Biochemist: The target is deoxyhypusine monooxygenase, with this sequence: MVTEQEVEAVGRTLVDPQQPLQARFRALFTLRGLGGPGAITWISQAFGDDSALLKHELAYCLGQMQDSRAIPVLLDVLRDTRQEPMVRHEAGEALGAIGNPEVLEVLKQYSTDPVIEVTNA

The starting design is an 81-residue minibinder: QNIDRDAEKDLVVFAFAGILFQWRGNPDVVRKIIGDMRVLFGPGVPEEKYRQLRRAIREAKSKDELKAAIQEIFREYIEAL

Co-folded model of the target and the binder:
């Protein structure tokens, strides 16, 4: 059984820019596997990071978790025109993977945006 | 353990390859991702490796081909992760 203390310890590693990037990736993949609202909260806090690669993987992992509680942060990322284009694109992909109907309607509005390039099949 | 570490390394390499392949027409994205690779691998990587990478980005026909090229070009640095 995973404790709130264990989720917090892993989350604090993820959000700490002084940690080696490799350790931060391990923390991210651990949170993806643990799941739950605590993991999502910690992952959500890292979208302000300087690493475009890390931020891309935050969105990818949220999509893989298939948890609708991630939808608000993914929508914020998708709508943030100051965010890195590969991160915004991956947020769109993650929203599509979660697949809630009202979110899919939002994605259709972005179907012609060359940065997002998310097309409904 | 070692199996978990190898899986983590593969996920990171797959992320590099996927983004670089998908976004290779966008120089700003490529530059940012290569910058993150430099941070991950550290300052000791010869610049020839990054020249080989840029050639592979131009020439790869698939994400899997680019992934394989990255694994070959950066083998010792990936193993050191």

What does the site look like?

Structural biologist: Two binder helices cover a hydrophobic stretch of the target that includes L21, F25, F29, L53 and M86. Around it lie the target's charged R26, E57 and E84 and polar S51 and H89. Every structure and binding outcome here comes from computation, not experiment. Each variant mutates the best binder so far, the parent, and is compared with it.

Biochemist: Binder L40, in the second helix, rests against target L21 and Q22. What does L40→K do?

Structural biologist: Predicted affinity decreases sharply. The variant has no reliable placement on the target, so its contacts are unknown. A charged lysine probably suits this nonpolar spot poorly.

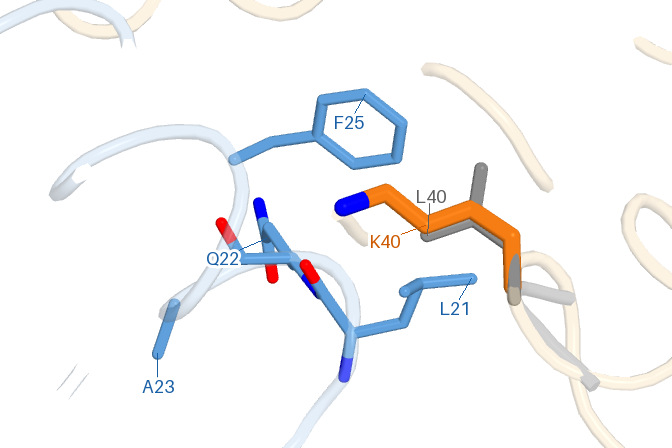
L40→K overlaid on the parent's pose near target L21, Q22, A23 and F25, with the old side chain gray, the new one orange and target residues blue. Only one of the repeated predictions is pictured each time, with dashes for its possible hydrogen bonds; the discussion ignores those that don't recur across predictions.

Biochemist: The binder's own Q22, in the first helix, hydrogen-bonds to target H89. What about Q22→S?

Structural biologist: It is a poorer predicted binder. Serine only grazes target M86, and the binder sits differently. In this parent, either the missing bond or the shift could be responsible.

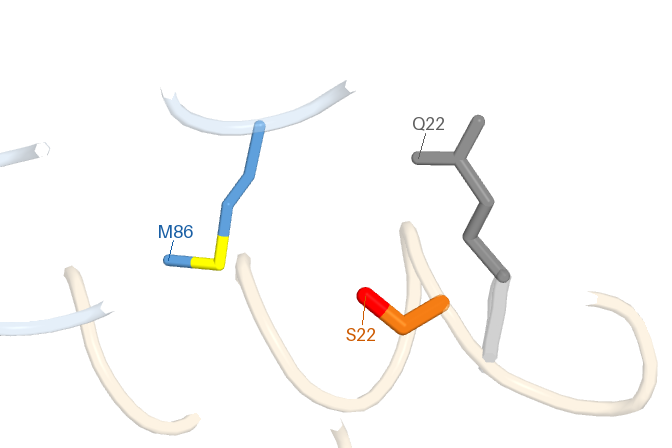
Q22→S near target M86, with the parent overlaid on the variant's pose.

Biochemist: Binder I19 lies against target H56 and M86, a turn from that H89 bond. How does I19→A/Q22→E fare?

Structural biologist: Predicted binding is greatly reduced. Alanine hardly reaches target L53 and M86, and binder I33 loses its L53 contact. Glutamate keeps the H89 bond but sits near target E90. Lost packing and charge repulsion may both contribute.

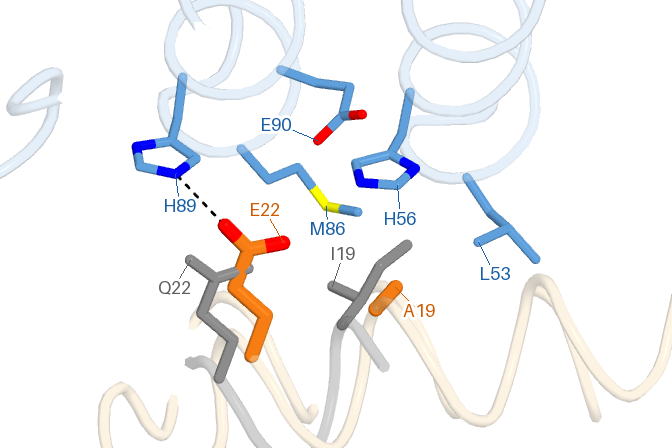
I19→A/Q22→E with target L53, H56, M86, H89 and E90.

Biochemist: In the second helix, binder V29 touches target M86, and V39 touches target L21. What happens with V29→K/V39→R?

Structural biologist: This is a much poorer predicted binder. Lysine lies against target P85 and M86, while arginine only brushes L21 and S51. Both bring charge to nonpolar contacts, which is plausibly costly, though I can't separate their effects.

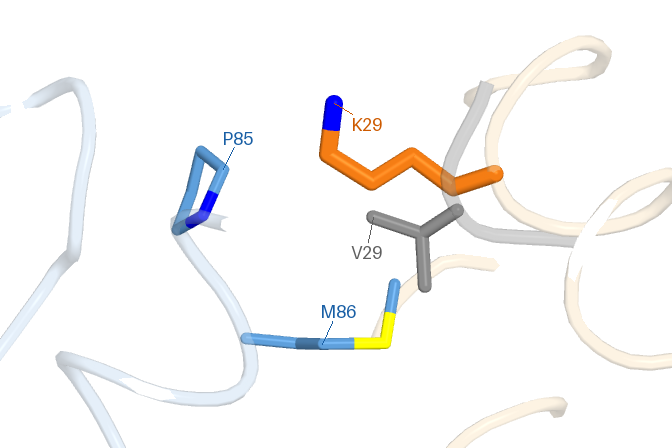
V29→K beside target P85 and M86.

Biochemist: Binder A15, in the first helix, sits against target E57. And A15→K?

Structural biologist: Predicted affinity decreases steeply. Lysine forms a salt bridge with E57 and touches target Y60, but binder L40 loses contact with target L21. A long side chain here may disturb how the helices settle, outweighing an attractive charge pair.

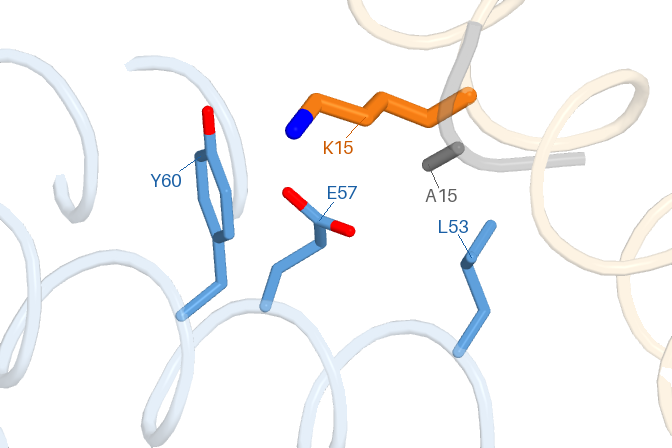
A15→K with target L53, E57 and Y60.

Biochemist: What about A15→G/I19→S, changing the residues that meet target E57, H56 and M86?

Structural biologist: Predicted binding is strongly reduced. Glycine makes only glancing contacts, serine hydrogen-bonds to H56 but gives up M86, and binder I33 loses target L53. Thinner packing is a likely cause, and glycine may also loosen the helix.

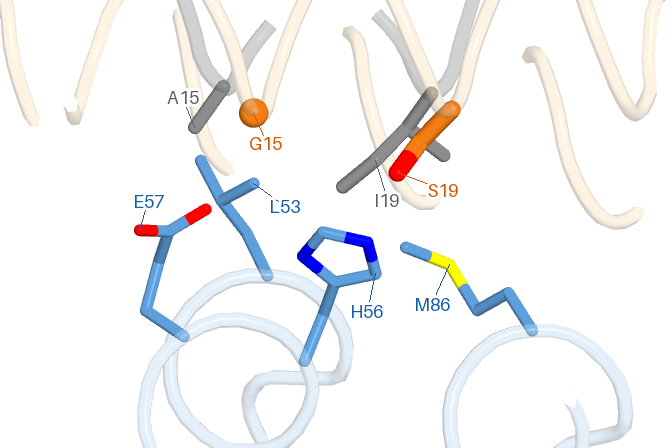
A15→G/I19→S among target L53, H56, E57 and M86.

Biochemist: In the second helix, binder K32 forms a salt bridge with target E84, and I33 contacts target A52 and L53. What does K32→R/I33→W give?

Structural biologist: A poorer predicted binder. Arginine meets target D50 instead of E84, tryptophan extends its contacts to target H56 and M86, and the pose changes. The bulky ring may force that rearrangement, though the lost bridge could matter too.

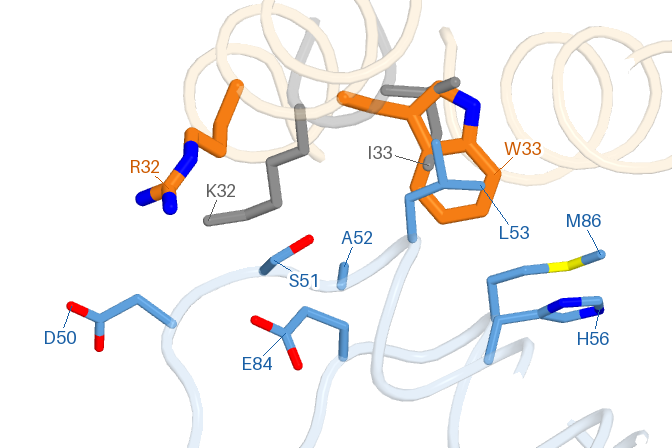
K32→R/I33→W with target D50, A52, L53, H56, E84 and M86.

Biochemist: Binder E8, in the first helix, pairs with target R26. Suppose it changes along with I33, as E8→K/I33→V?

Structural biologist: Predicted affinity decreases. Lysine finds no lasting partner, and valine touches target M86 instead of A52 and L53 in an altered pose. Reversing the charge beside R26 probably hurts, but this pair doesn't isolate that.

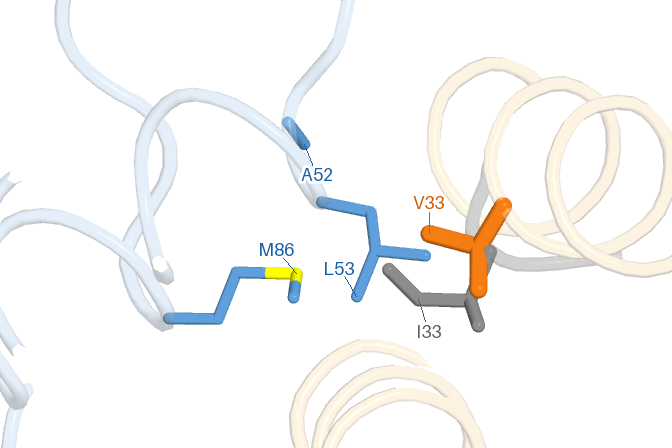
I33→V with target A52, L53 and M86.

Biochemist: Binder W23, in the first helix, covers target P85, M86 and H89. How does W23→Y compare?

Structural biologist: Predicted binding is reduced. Tyrosine keeps only the M86 contact, suggesting that its smaller ring can't span the patch.

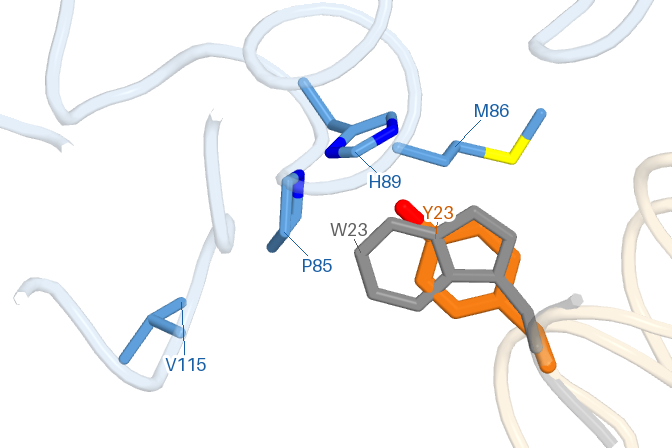
W23→Y with target P85, M86, H89 and V115.

Biochemist: Back at the binder glutamine that bonds to target H89, what does Q22→D do?

Structural biologist: It makes a far poorer predicted binder. Aspartate has no stable target contact, and binder D36 loses its hydrogen bond to the backbone of target A52. Serine also gives up H89 at less cost, so aspartate's charge or low helix propensity may add to the damage.

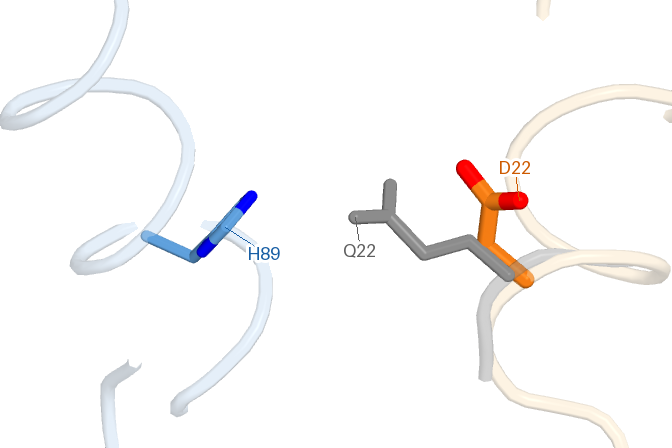
Q22→D beside target H89.

Biochemist: The binder's terminal L81 touches target Q22 and bonds to it through the backbone, while A15 faces target E57. What about A15→I/L81→G?

Structural biologist: Predicted affinity decreases greatly, and no dependable pose emerges. Crowding at position 15 would fit the lysine result, but removing the terminal leucine may contribute.

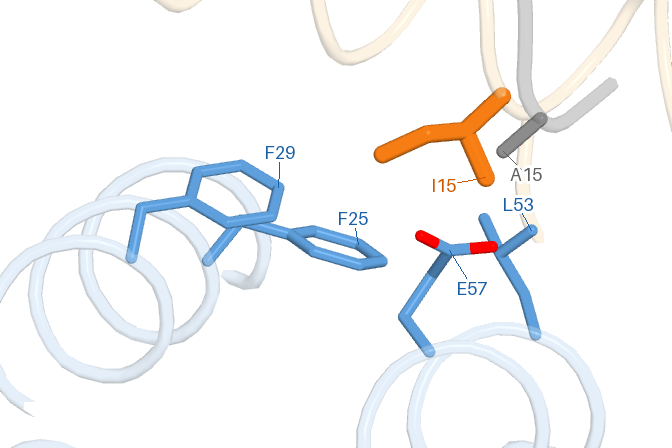
A15→I with target F25, F29, L53 and E57.

Biochemist: Binder R5, in the opening loop, lies against target R26. What comes of R5→T?

Structural biologist: Predicted binding is improved, and this variant becomes the parent. Threonine scarcely touches R26, so the gain probably comes from removing repulsion between two arginines.

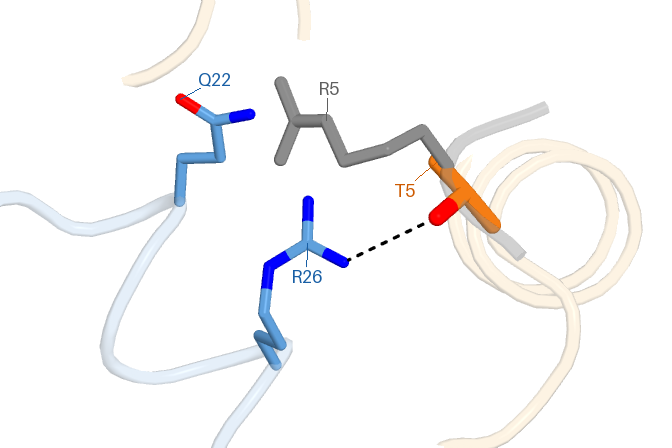
R5→T near target Q22 and R26.

Biochemist: And W23→A, replacing the ring over target P85, M86 and H89?

Structural biologist: That is a much poorer predicted binder, with no trustworthy placement. Together with the milder loss for tyrosine, it suggests that the broad ring anchors this end of the interface.

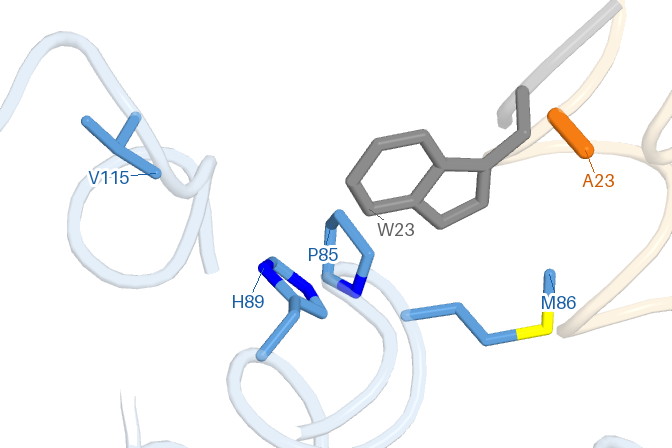
W23→A with target P85, M86, H89 and V115.

Biochemist: Binder D4, in the loop, has no consistent target contact, and L11, in the first helix, touches target F29. How does D4→L/L11→R fare?

Structural biologist: Predicted affinity increases, and both mutations join T5 in the parent. Leucine settles against target Q22, F25 and R26, and binder I3 now meets target Q22, A23 and R26. Arginine keeps F29, reaches target Y60 and forms a salt bridge with target E57. Loop packing, charge pairing or both could explain the gain.

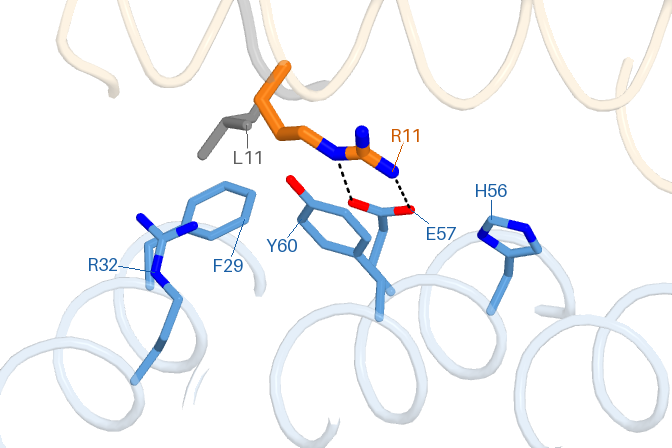
L11→R with target F29, R32, H56, E57 and Y60.

Biochemist: In this parent, binder K32 bridges to target E84, touches A52 and bonds to the D50 backbone. What does K32→A do?

Structural biologist: Predicted binding is essentially unchanged, so the parent stays. Alanine only skims A52 and E84. Perhaps the lysine's polar contacts gain little over its interactions with water.

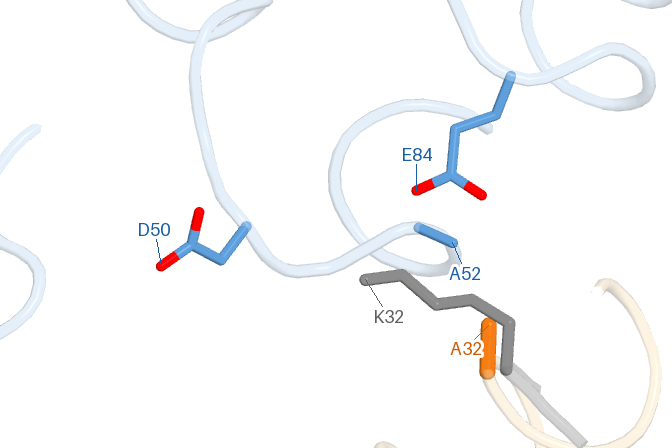
K32→A with target D50, A52 and E84.

Biochemist: Binder Q22 still bonds to target H89. What does Q22→S do in this parent?

Structural biologist: It leaves predicted binding about unchanged, and glutamine is retained. Serine has no persistent contact, and binder W23 loses a contact with target V115. The added contacts elsewhere may now hold the binder well enough to spare the H89 bond.

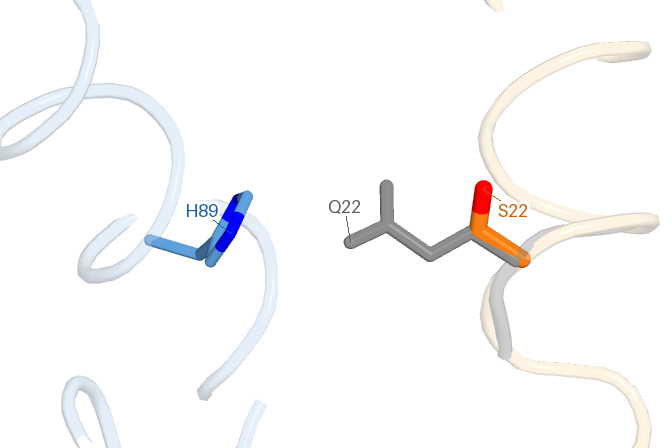
Q22→S beside target H89.

Biochemist: Binder R11 meets target F29, Y60 and E57, and I19 meets target H56 and M86. What about R11→I/I19→H?

Structural biologist: Predicted affinity decreases markedly. Isoleucine keeps only F29, while histidine retains both its neighbors and hydrogen-bonds to H56. Binder I3, L4 and A15 also lose some packing. The missing salt bridge and a polar ring at position 19 are both plausible causes.

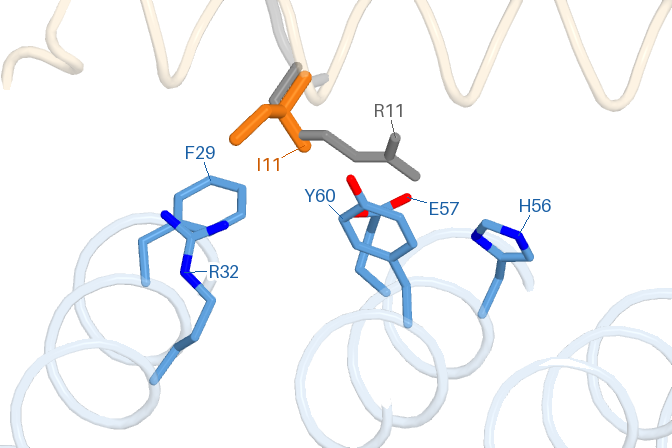
R11→I with target F29, R32, H56, E57 and Y60.

Biochemist: And R11→S/W23→L, changing that same arginine and the ring over target P85, M86, H89 and V115?

Structural biologist: Predicted binding is heavily reduced. Serine touches target F29 and hydrogen-bonds to E57, but misses Y60. Leucine keeps only M86, and binder K32 loses its bond to target D50. The other position 23 variants make the lost ring a suspect, though serine may share the blame.

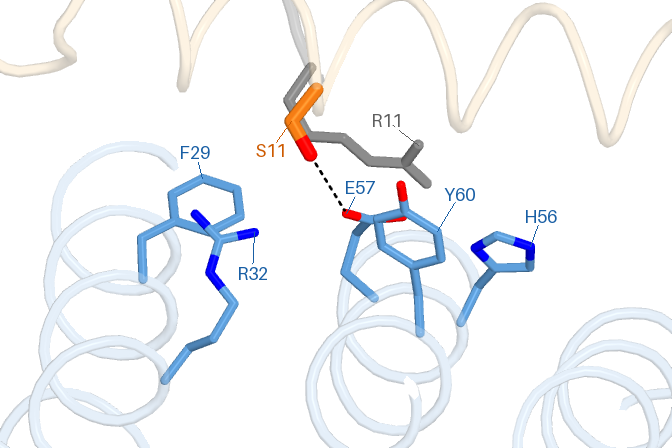
R11→S with target F29, R32, H56, E57 and Y60.

Biochemist: Binder D36, in the second helix, hydrogen-bonds to target S51 and the backbone of A52 and L53, while A15 still touches target E57. What does A15→K/D36→L give?

Structural biologist: A far poorer predicted binder, which can't be placed with confidence. Leucine's side chain cannot make those bonds, but A15→K is already very damaging alone in the starting design, so the cost of losing D36 is uncertain.

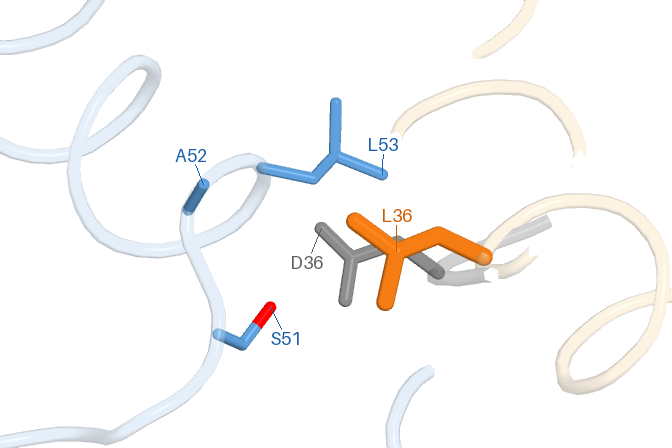
D36→L with target S51, A52 and L53.

Biochemist: Which design comes out best?

Structural biologist: The one carrying D4→L/R5→T/L11→R, a far better predicted binder than the start, with a confidently modelled interface: QNILTDAEKDRVVFAFAGILFQWRGNPDVVRKIIGDMRVLFGPGVPEEKYRQLRRAIREAKSKDELKAAIQEIFREYIEAL

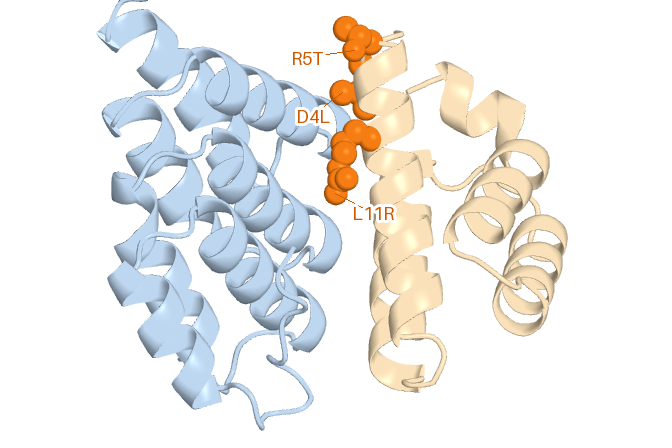
The final complex, with the target pale blue, the binder pale orange and side chains that differ from the start as orange spheres.

Biochemist: So what does this target want from a binder?

Structural biologist: The predictions favor tryptophan at binder position 23, over target P85, M86, H89 and V115, leucine at 40, by target L21 and F25, and a small alanine at 15. Paired mutations also suggest keeping aliphatic residues at 19, 29, 33 and 39, and aspartate at 36 to bond with target S51 and the adjoining backbone.

Near target R26, they favor neutral threonine at binder position 5 and probably glutamate at 8. Leucine at 4, against target F25, and arginine at 11, paired with target E57, are favored together. In the best design, binder K32 and Q22 each tolerate the smaller replacement tried, despite their polar contacts.

They disfavor positive charge beside target R26, charged residues on the hydrophobic contacts, and, on the binder, bulk at 15, aspartate at 22 and a smaller side chain at 23.